Client: A protein's surface mixes charged and greasy side chains, and a binder must cover the greasy ones while replacing the water it strips from the charged ones. How does a nanobody manage that on this ASCH domain-containing protein?

The target sequence is: MTDHQSLPRAEFGFPGPLRDRLVAAVLSGAKTTTTSLAVGYRVAGEPLPQVGGRSVLVDSAERPLAVLETVEVRVLPLGHVELAHAVDEGEGHATLAAWRADHEAFWHSPELRASLGDPEFTVDDGTEVVTERFRVERRL

The starting nanobody is: EVQLVESGGGVVQPGGSLRLSCVASRITVSSVNMAWYRQTPGNQRDWLATILTNGNTYYADSVKGRFTVSRDNAKNTVYLQMNSLRPEDTALYYCRDLFRGYWGQGTLVTVSS

Backbone model:
């Protein structure tokens, strides 16, 4: 068994065009950060990411592509996410407003709301988010 | 079931101070992140302040420097100290358990000259 087969999966977005773009951004080096909802970890029964934690980046077909290492983790209100972090998410946003609008569309999507078990889920500036910085440890 | 009971609201003149309390039951306030929000009629609730389990605090720009969130673990209570109050601070104030998303009933603050 190779060591990556026992690692948790790093799944950006849902399978499809968004995941494909995010995966490409990670592999190109444009994406080195991500933002997730703290409530998502609680609903899934999963621990928060930890510095030094490793995960396997997977594509939309669930094929392993790289091992990622988490180098920074913060829990903070959504309203305190900084532009430098948003830029490093690698989605081409030049402003927090653009970054926020895209993330709200994702977090308010029917698929995300269903995964949280809350069809009325909404975010505000006090919403707890988990920010991570990571690096590609190795390609598979 | 979690219950959050806010108190300490009232009528105060501009420039005045109030301390709001949020007494919790069936949760330990030091074990979850807690927040304060406020709401004016016809508007969404606005986030004001958060206190994390590790003690770190965060504030909305509109209240930073004037409001302070804190907690007293022995009394299972979260506080919002409000200084330099302005008429636009008039609102119904809520505390919130950020782990399960429960809200309190609210306490009314009226700032009028």
């Amino acid at each position: 068994m190779t060591d990556h087969q026992s690692l948790p999966r790093a799944e950006f977005g849902f399978p499809g065009p968004l995941r494909d773009r995010l995966v490409a951004a990670v592999l190109s080096g444009a994406k080195t950060t991500t933002t997730s909802l703290a409530v998502g970890y609680r609903v899934a029964g999963e621990p928060l990411p930890q510095v030094g934690g490793r995960s396997v980046l997977v594509d939309s077909a669930e094929r392993p592509l790289a091992v990622l290492e988490t180098v920074e983790v913060r829990v903070l209100p959504l309203g305190h996410v900084e532009l430098a972090h948003a830029v490093d998410e690698g989605e081409g946003h030049a402003t927090l407003a653009a970054w926020r609008a895209d993330h709200e569309a994702f977090w308010h999507s029917p698929e995300l709301r269903a995964s949280l078990g809350d069809p009325e889920f909404t975010v505000d500036d006090g919403t707890e988010v988990v920010t991570e910085r990571f690096r590609v440890e190795r390609r598979l | 079931e979690v219950q959050l009971v806010e108190s300490g609201g009232g009528v105060v003149q501009p420039g005045g101070s109030l301390r709001l309390s949020c007494v919790a039951s069936r949760i330990t306030v030091s074990s979850v992140n807690m927040a304060w929000y406020r709401q004016t009629p016809g508007n969404q609730r606005d986030w004001l302040a958060t206190i994390l389990t590790n003690g770190n605090t965060y504030y909305a720009d509109s209240v930073k420097g004037r409001f302070t969130v804190s907690r007293d673990n022995a009394k299972n209570t979260v506080y919002l100290q409000m200084n330099s109050l302005r008429p636009e601070d008039t609102a119904l104030y809520y505390c919130r358990d950020l782990f399960r998303g429960y809200w309190g009933q609210g306490t009314l603050v009226t700032v009028s000259s």

Consultant: All structures and binding effects here are computed by a model, not measured. Residues are numbered sequentially along each chain, without an antibody numbering scheme. The starting design is the current lead, though the model cannot place it reliably on the target.

Client: Then the binder's Ser31, in CDR1, has no known partner. Does binding get worse or better with serine 31 to aspartate?

Consultant: Worse, the model predicts. The placement stays uncertain, so no contact explains the decline. The lead is unchanged.

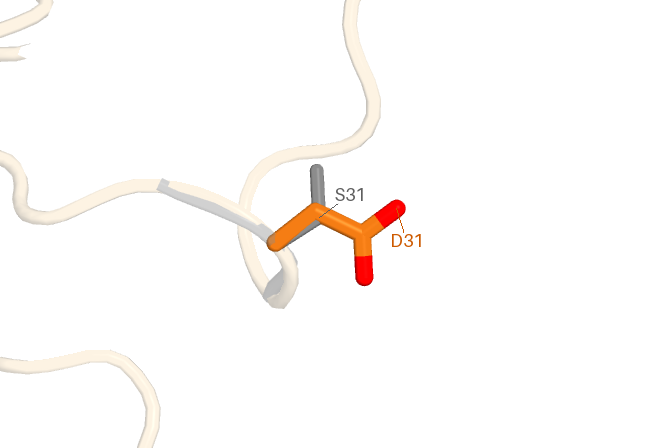
Serine 31 to aspartate, with the old binder laid onto the new pose, the old side chain gray and the new orange; target residues, blue in these close-ups, are too distant to appear. These views use one predicted model apiece and draw its polar contacts as dashes; the discussion ignores those that don't recur across predictions.

Client: The binder's Leu52, in CDR2, also lacks a defined partner. What is the outcome of leucine 52 to tyrosine?

Consultant: No meaningful shift is predicted. The tyrosine rests against the target's Val75 and Leu76 and hydrogen bonds to the Leu76 backbone, but these contacts bring no clear advantage, so leucine stays.

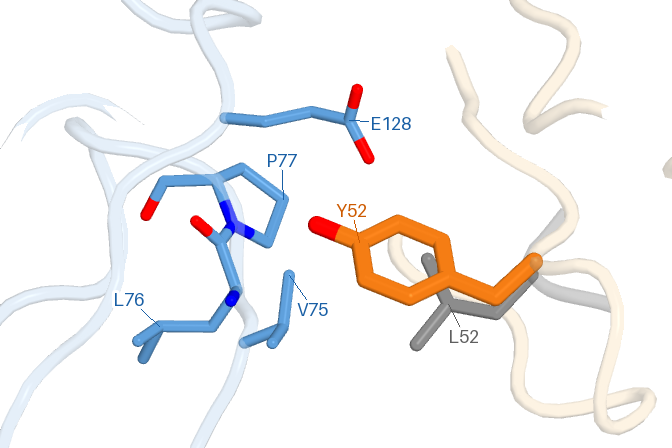
Leucine 52 to tyrosine beside the target's Val75, Leu76, Pro77 and Glu128.

Client: The next mutant combines serine 31 to aspartate, asparagine 56 to aspartate and arginine 100 to asparagine, one in each CDR and none with established contacts. Does it bind more or less avidly?

Consultant: More avidly, by prediction, and it becomes the current lead. The binder now settles into a definite position, yet none of the new residues touches the target consistently. The contacts do not explain the gain, and no single mutation can take credit; Asp31 alone was unfavorable.

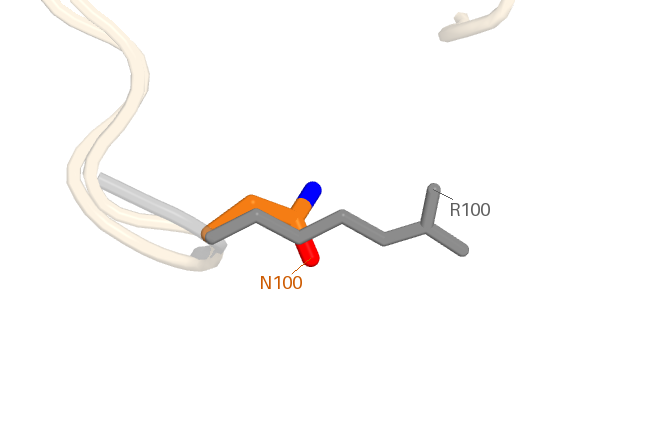
Arginine 100 to asparagine, with no target residue near enough to draw.

Client: The binder's Thr53, in CDR2, makes no lasting contact. After threonine 53 to valine, how well does it bind?

Consultant: About as well as before, the model suggests. Valine also stays clear of the target, so trading a hydroxyl for a methyl probably matters little. Threonine is kept.

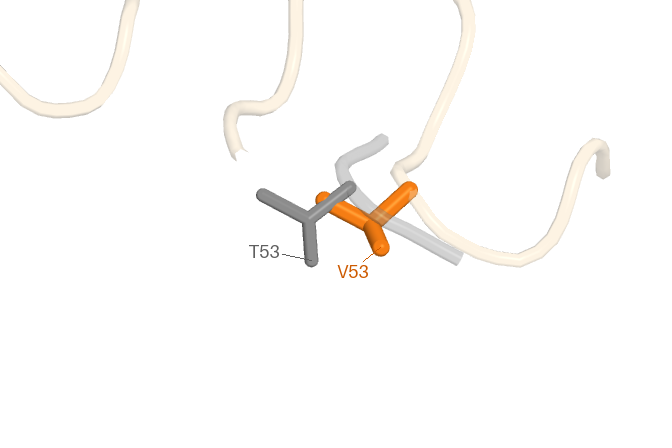
Threonine 53 to valine, with no target residue nearby.

Client: In CDR2, the binder's Tyr58 lies against the target's Leu76, Pro77 and His80, and Tyr59 hydrogen bonds through its backbone to His80. In CDR3, Phe99 leans on the target's Arg42 and bonds to it through the backbone. Is binding worse or better with tyrosine 58 to methionine, tyrosine 59 to leucine and phenylalanine 99 to arginine?

Consultant: Far worse in the prediction, with no dependable placement. Three aromatic rings vanish, and a positive charge arrives near the target's Arg42. Any of these could be responsible.

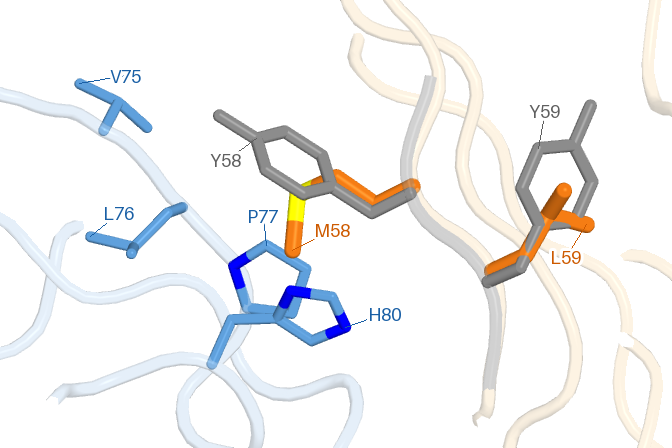
Tyrosine 58 to methionine and tyrosine 59 to leucine, laid onto the earlier pose near the target's Val75, Leu76, Pro77 and His80.

Client: What comes of tyrosine 58 to aspartate alone, at that same Leu76, Pro77 and His80 patch on the target?

Consultant: A large predicted reduction, and the binder loses its defined position. A short, charged side chain is probably a poor substitute for a ring covering leucine and proline. The lead keeps Tyr58.

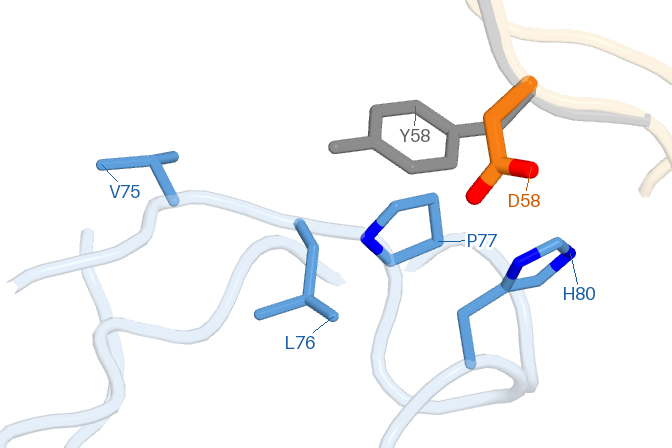
Tyrosine 58 to aspartate, laid onto the earlier pose beside the target's Val75, Leu76, Pro77 and His80.

Client: In the current lead, Leu52 only grazes the target's Val75 and Glu128. After leucine 52 to threonine, is binding more or less avid?

Consultant: Less avid, the computation suggests, and the placement becomes uncertain. Since tyrosine was tolerated in the starting design, this position may need some bulk, even for so light a touch. Leucine stays.

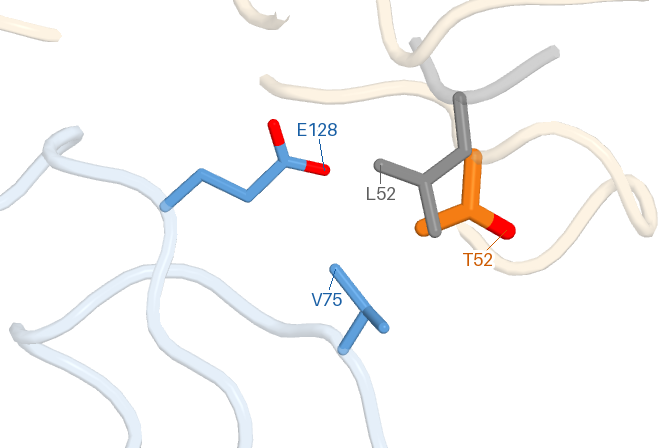
Leucine 52 to threonine near the target's Val75 and Glu128.

Client: The binder's Asn33, in CDR1, sits against the target's Glu128 and hydrogen bonds to it, while Tyr59 and Phe99 hold the target's His80 and Arg42. How well does it bind after asparagine 33 to tyrosine, tyrosine 59 to histidine and phenylalanine 99 to glutamine?

Consultant: Much less well, by prediction, with no reliable arrangement. Tyrosine may be too large for the asparagine's place, and glutamine offers the target's Arg42 no ring, but the effects cannot be separated.

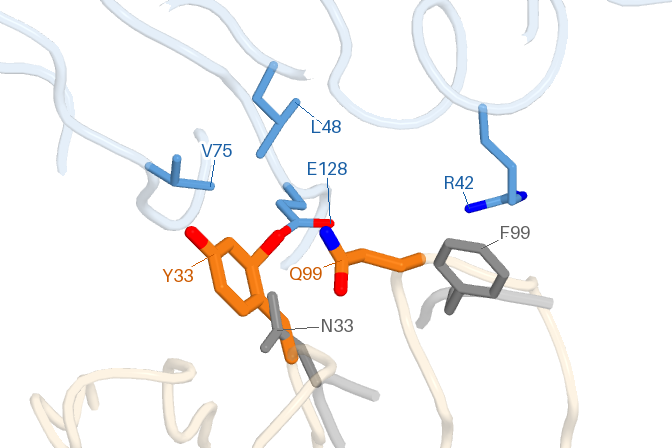
Asparagine 33 to tyrosine and phenylalanine 99 to glutamine, with the target's Arg42, Leu48, Val75 and Glu128.

Client: The binder's Tyr59 reaches the target's His80 through its backbone. Does tyrosine 59 to serine make binding worse or better?

Consultant: Worse, according to the model, although serine keeps that hydrogen bond. The contacts leave this unexplained; perhaps the ring supports the binder's own structure. Tyrosine stays.

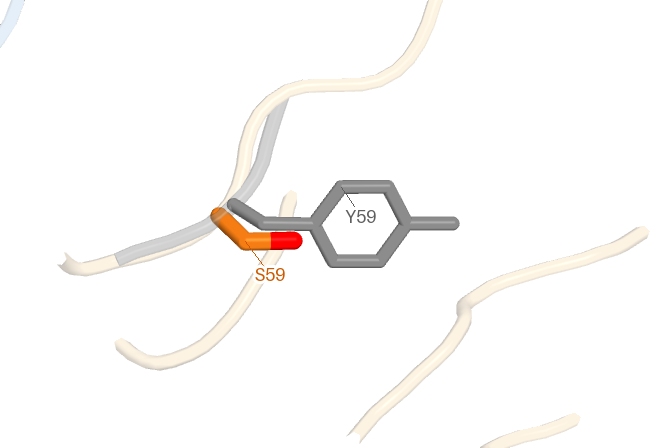
Tyrosine 59 to serine, with no target residue close enough to show.

Client: The binder's Leu98, in CDR3, touches the target's Glu128 and, like Phe99, bonds to Arg42 through its backbone. What follows from leucine 98 to tyrosine and phenylalanine 99 to isoleucine, plus tyrosine 58 to proline at the target's Leu76 patch?

Consultant: A steep reduction is predicted, with no trustworthy placement. Proline may distort the binder's backbone while the other mutations reshape CDR3, but none can be singled out.

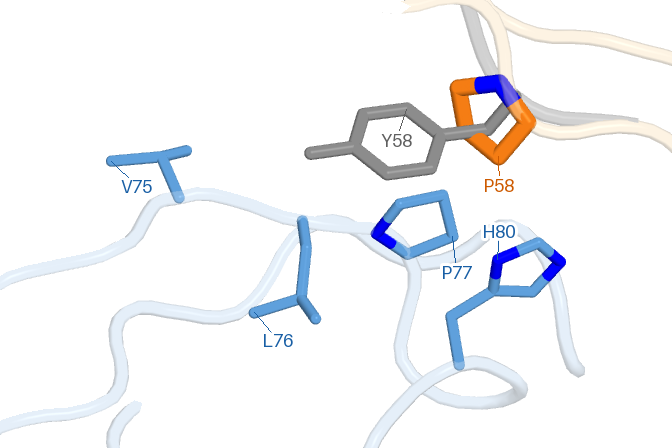
Tyrosine 58 to proline beside the target's Val75, Leu76, Pro77 and His80.

Client: Take tyrosine 58 to leucine, tyrosine 59 to tryptophan and phenylalanine 99 to tyrosine, where the binder meets the target's Leu76, Pro77, His80 and Arg42. More avid or less?

Consultant: Far less avid in the model, which no longer places the binder firmly. All three replacements are hydrophobic or aromatic, so that character alone seems insufficient.

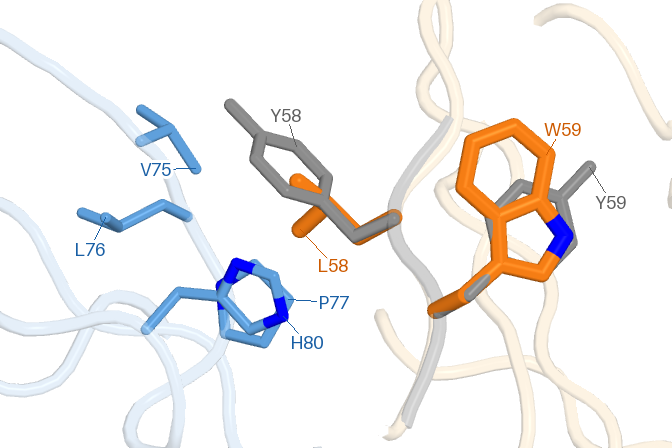
Tyrosine 58 to leucine and tyrosine 59 to tryptophan, laid onto the earlier pose near the target's Val75, Leu76, Pro77 and His80.

Client: The binder's Phe99 lies against the target's positively charged Arg42. After phenylalanine 99 to aspartate, how well does it bind?

Consultant: Far less well, the prediction says. A salt bridge looks possible on paper, but no settled complex emerges. Arginine also offers a flat face and a hydrocarbon stem, which probably suit the ring better. The target's nearby Glu128 might repel aspartate too.

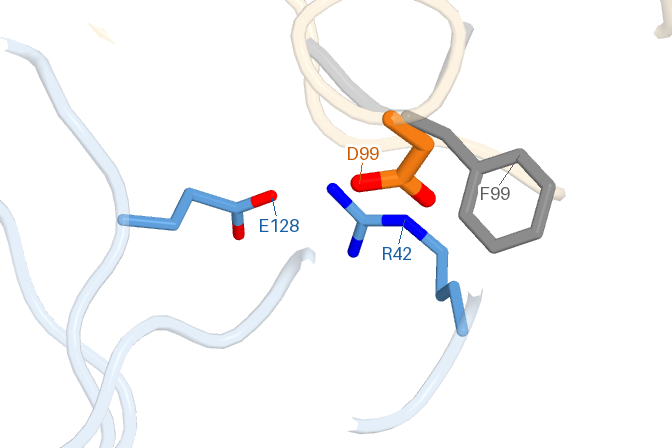
Phenylalanine 99 to aspartate, laid onto the earlier pose with the target's Arg42 and Glu128.

Client: The binder's Asn33 bonds to the target's Glu128, Thr50 in CDR2 brushes Pro77, and Tyr58 covers the Leu76 patch. Is binding worse or better with asparagine 33 to leucine, threonine 50 to glycine and tyrosine 58 to phenylalanine?

Consultant: Predicted to be much worse, with no definite placement. Leucine's side chain cannot hydrogen bond to glutamate, glycine may leave a gap, and phenylalanine lacks the hydroxyl. Their individual costs are unknown.

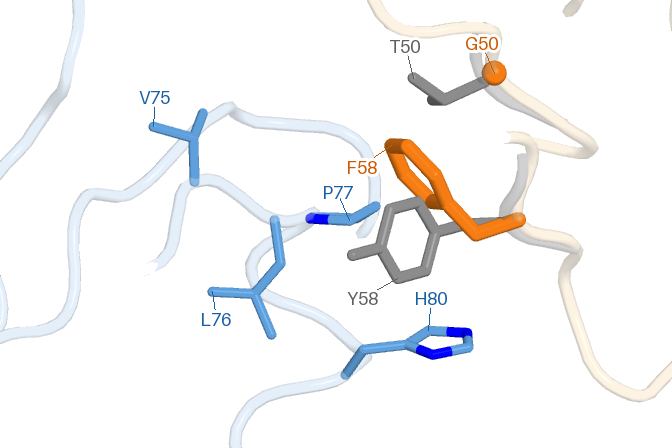
Tyrosine 58 to phenylalanine and threonine 50 to glycine, laid onto the earlier pose near the target's Val75, Leu76, Pro77 and His80.

Client: What is the outcome of tyrosine 58 to tryptophan alone, against the target's Leu76, Pro77 and His80?

Consultant: A large computed reduction, and the model cannot seat the binder. Tryptophan is aromatic but broader, which suggests that this patch selects for shape.

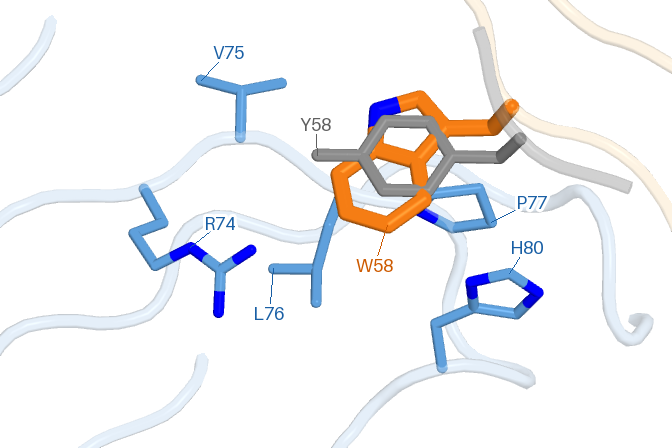
Tyrosine 58 to tryptophan among the target's Arg74, Val75, Leu76, Pro77 and His80.

Client: The binder's Leu52 skims the target's Val75 and Glu128, while Tyr58 and Tyr59 meet the patch around His80. After leucine 52 to isoleucine, tyrosine 58 to phenylalanine and tyrosine 59 to histidine, is binding more or less avid?

Consultant: Much less avid, by prediction, and the placement is lost. Each swap looks modest, but together they alter branching and remove both hydroxyls. Phenylalanine has appeared only alongside other mutations, so the Tyr58 hydroxyl cannot be assigned the loss.

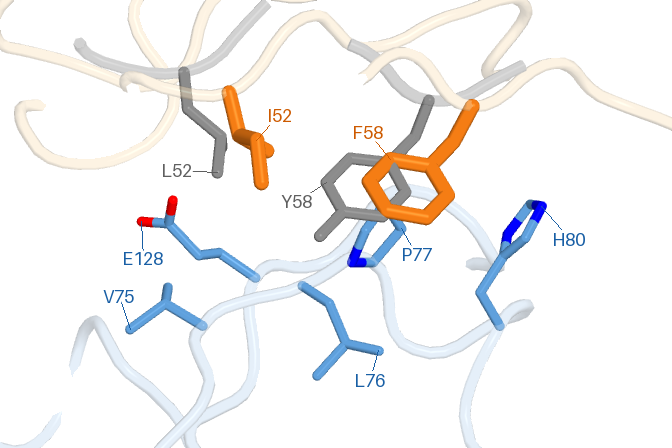
Tyrosine 58 to phenylalanine and leucine 52 to isoleucine near the target's Val75, Leu76, Pro77, His80 and Glu128.

Client: How well does it bind after tyrosine 58 to arginine, facing the target's Leu76, Pro77 and His80?

Consultant: Far less well, the model expects, with no dependable position. A flexible, charged chain presumably cannot reproduce tyrosine's fit. The current lead is still the mutant with Asp31, Asp56 and Asn100.

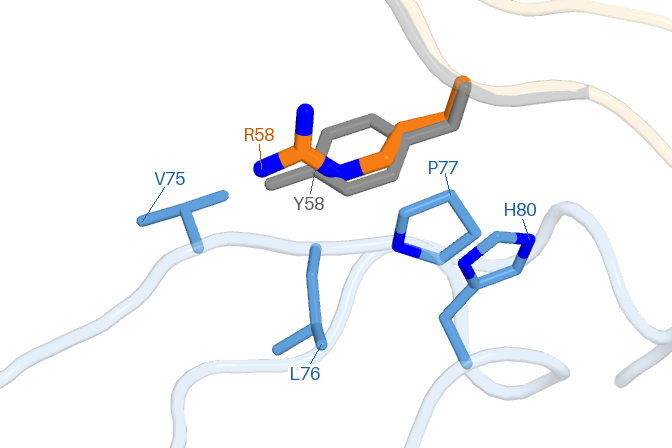
Tyrosine 58 to arginine, laid onto the earlier pose beside the target's Val75, Leu76, Pro77 and His80.

Client: The binder's Val32, in CDR1, has no persistent target contact. Does valine 32 to isoleucine make binding worse or better?

Consultant: Better, the model predicts, and this becomes the current lead. Isoleucine makes no lasting contact either, but the binder's Tyr58 gains a hydrogen bond to the target's Arg74. The extra carbon may adjust packing within the binder and shift how it sits.

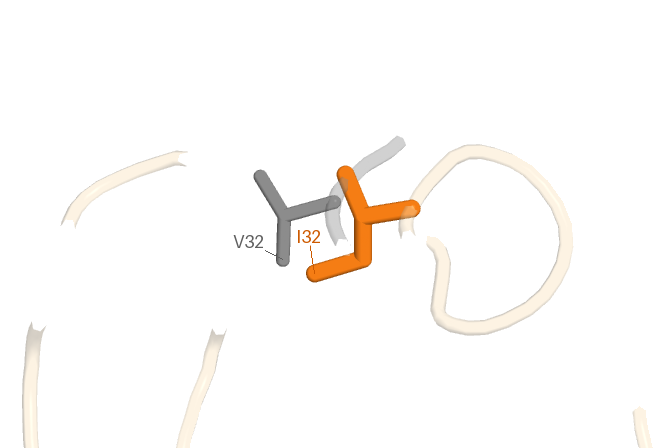
Valine 32 to isoleucine, with no target residue close enough to draw.

Client: The binder's Arg96, at the base of CDR3, also has no steady partner on the target. What is the outcome of arginine 96 to glycine?

Consultant: A large predicted improvement, which is carried forward. Glycine has no lasting contact itself, but the binder's Phe99 now reaches the target's Ala38 and Val39, while Leu98 gives up its contacts with Arg42 and Glu128. Removing the long side chain and freeing the backbone probably lets CDR3 settle its ring onto that nonpolar helix surface.

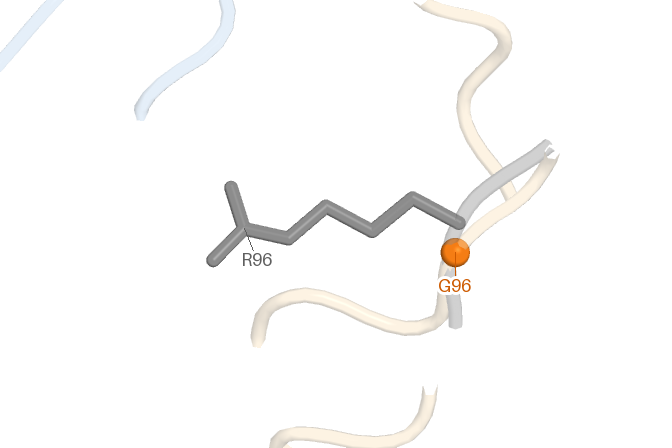
Arginine 96 to glycine, with no target residue near enough to show.

Client: Which design is best overall?

Consultant: That last mutant, which carries Asp31, Ile32, Asp56, Gly96 and Asn100. It is predicted to bind far better than the start, with a confidently modelled interface.

Its sequence is: EVQLVESGGGVVQPGGSLRLSCVASRITVSDINMAWYRQTPGNQRDWLATILTNGDTYYADSVKGRFTVSRDNAKNTVYLQMNSLRPEDTALYYCGDLFNGYWGQGTLVTVSS

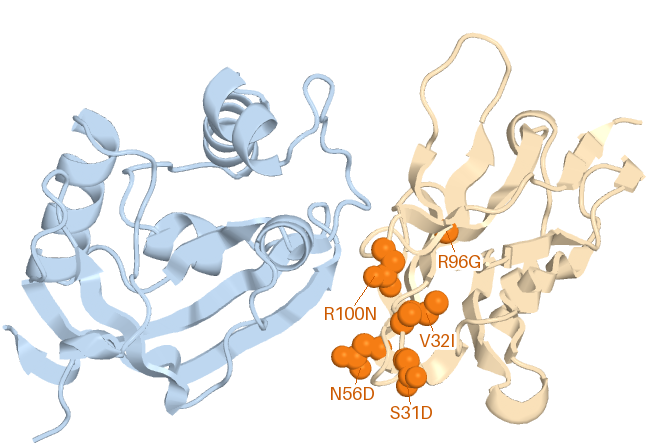
The final complex, with the target pale blue, the binder pale orange and side chains that differ from the start as orange spheres.

Client: So what does this target want from a binder?

Consultant: The predictions favor two aromatic anchors. The binder's Tyr58 covers the target's Leu76, Pro77 and His80 and hydrogen bonds to Arg74. Its Phe99 lies against the target's Ala38, Val39 and Arg42, with a backbone bond to Arg42.

Around them, the binder's small, polar Asn33 pairs with the target's Glu128, Thr50 meets Pro77, and Tyr59 bonds through its backbone to His80. The framework contributes too, though no mutation tests it: Trp47 spreads over the target's Pro77, His80, Asp125 and Gly126, while Tyr37 hydrogen bonds to the target's Asp124 and Arg45 forms a salt bridge with it.

The predictions argue against charge at either anchor, tryptophan at binder position 58, and small polar residues at 52 or 59. They favor keeping the contact residues and tuning those behind them, with isoleucine at 32 and glycine at 96, which appear to help the existing rings fit the target.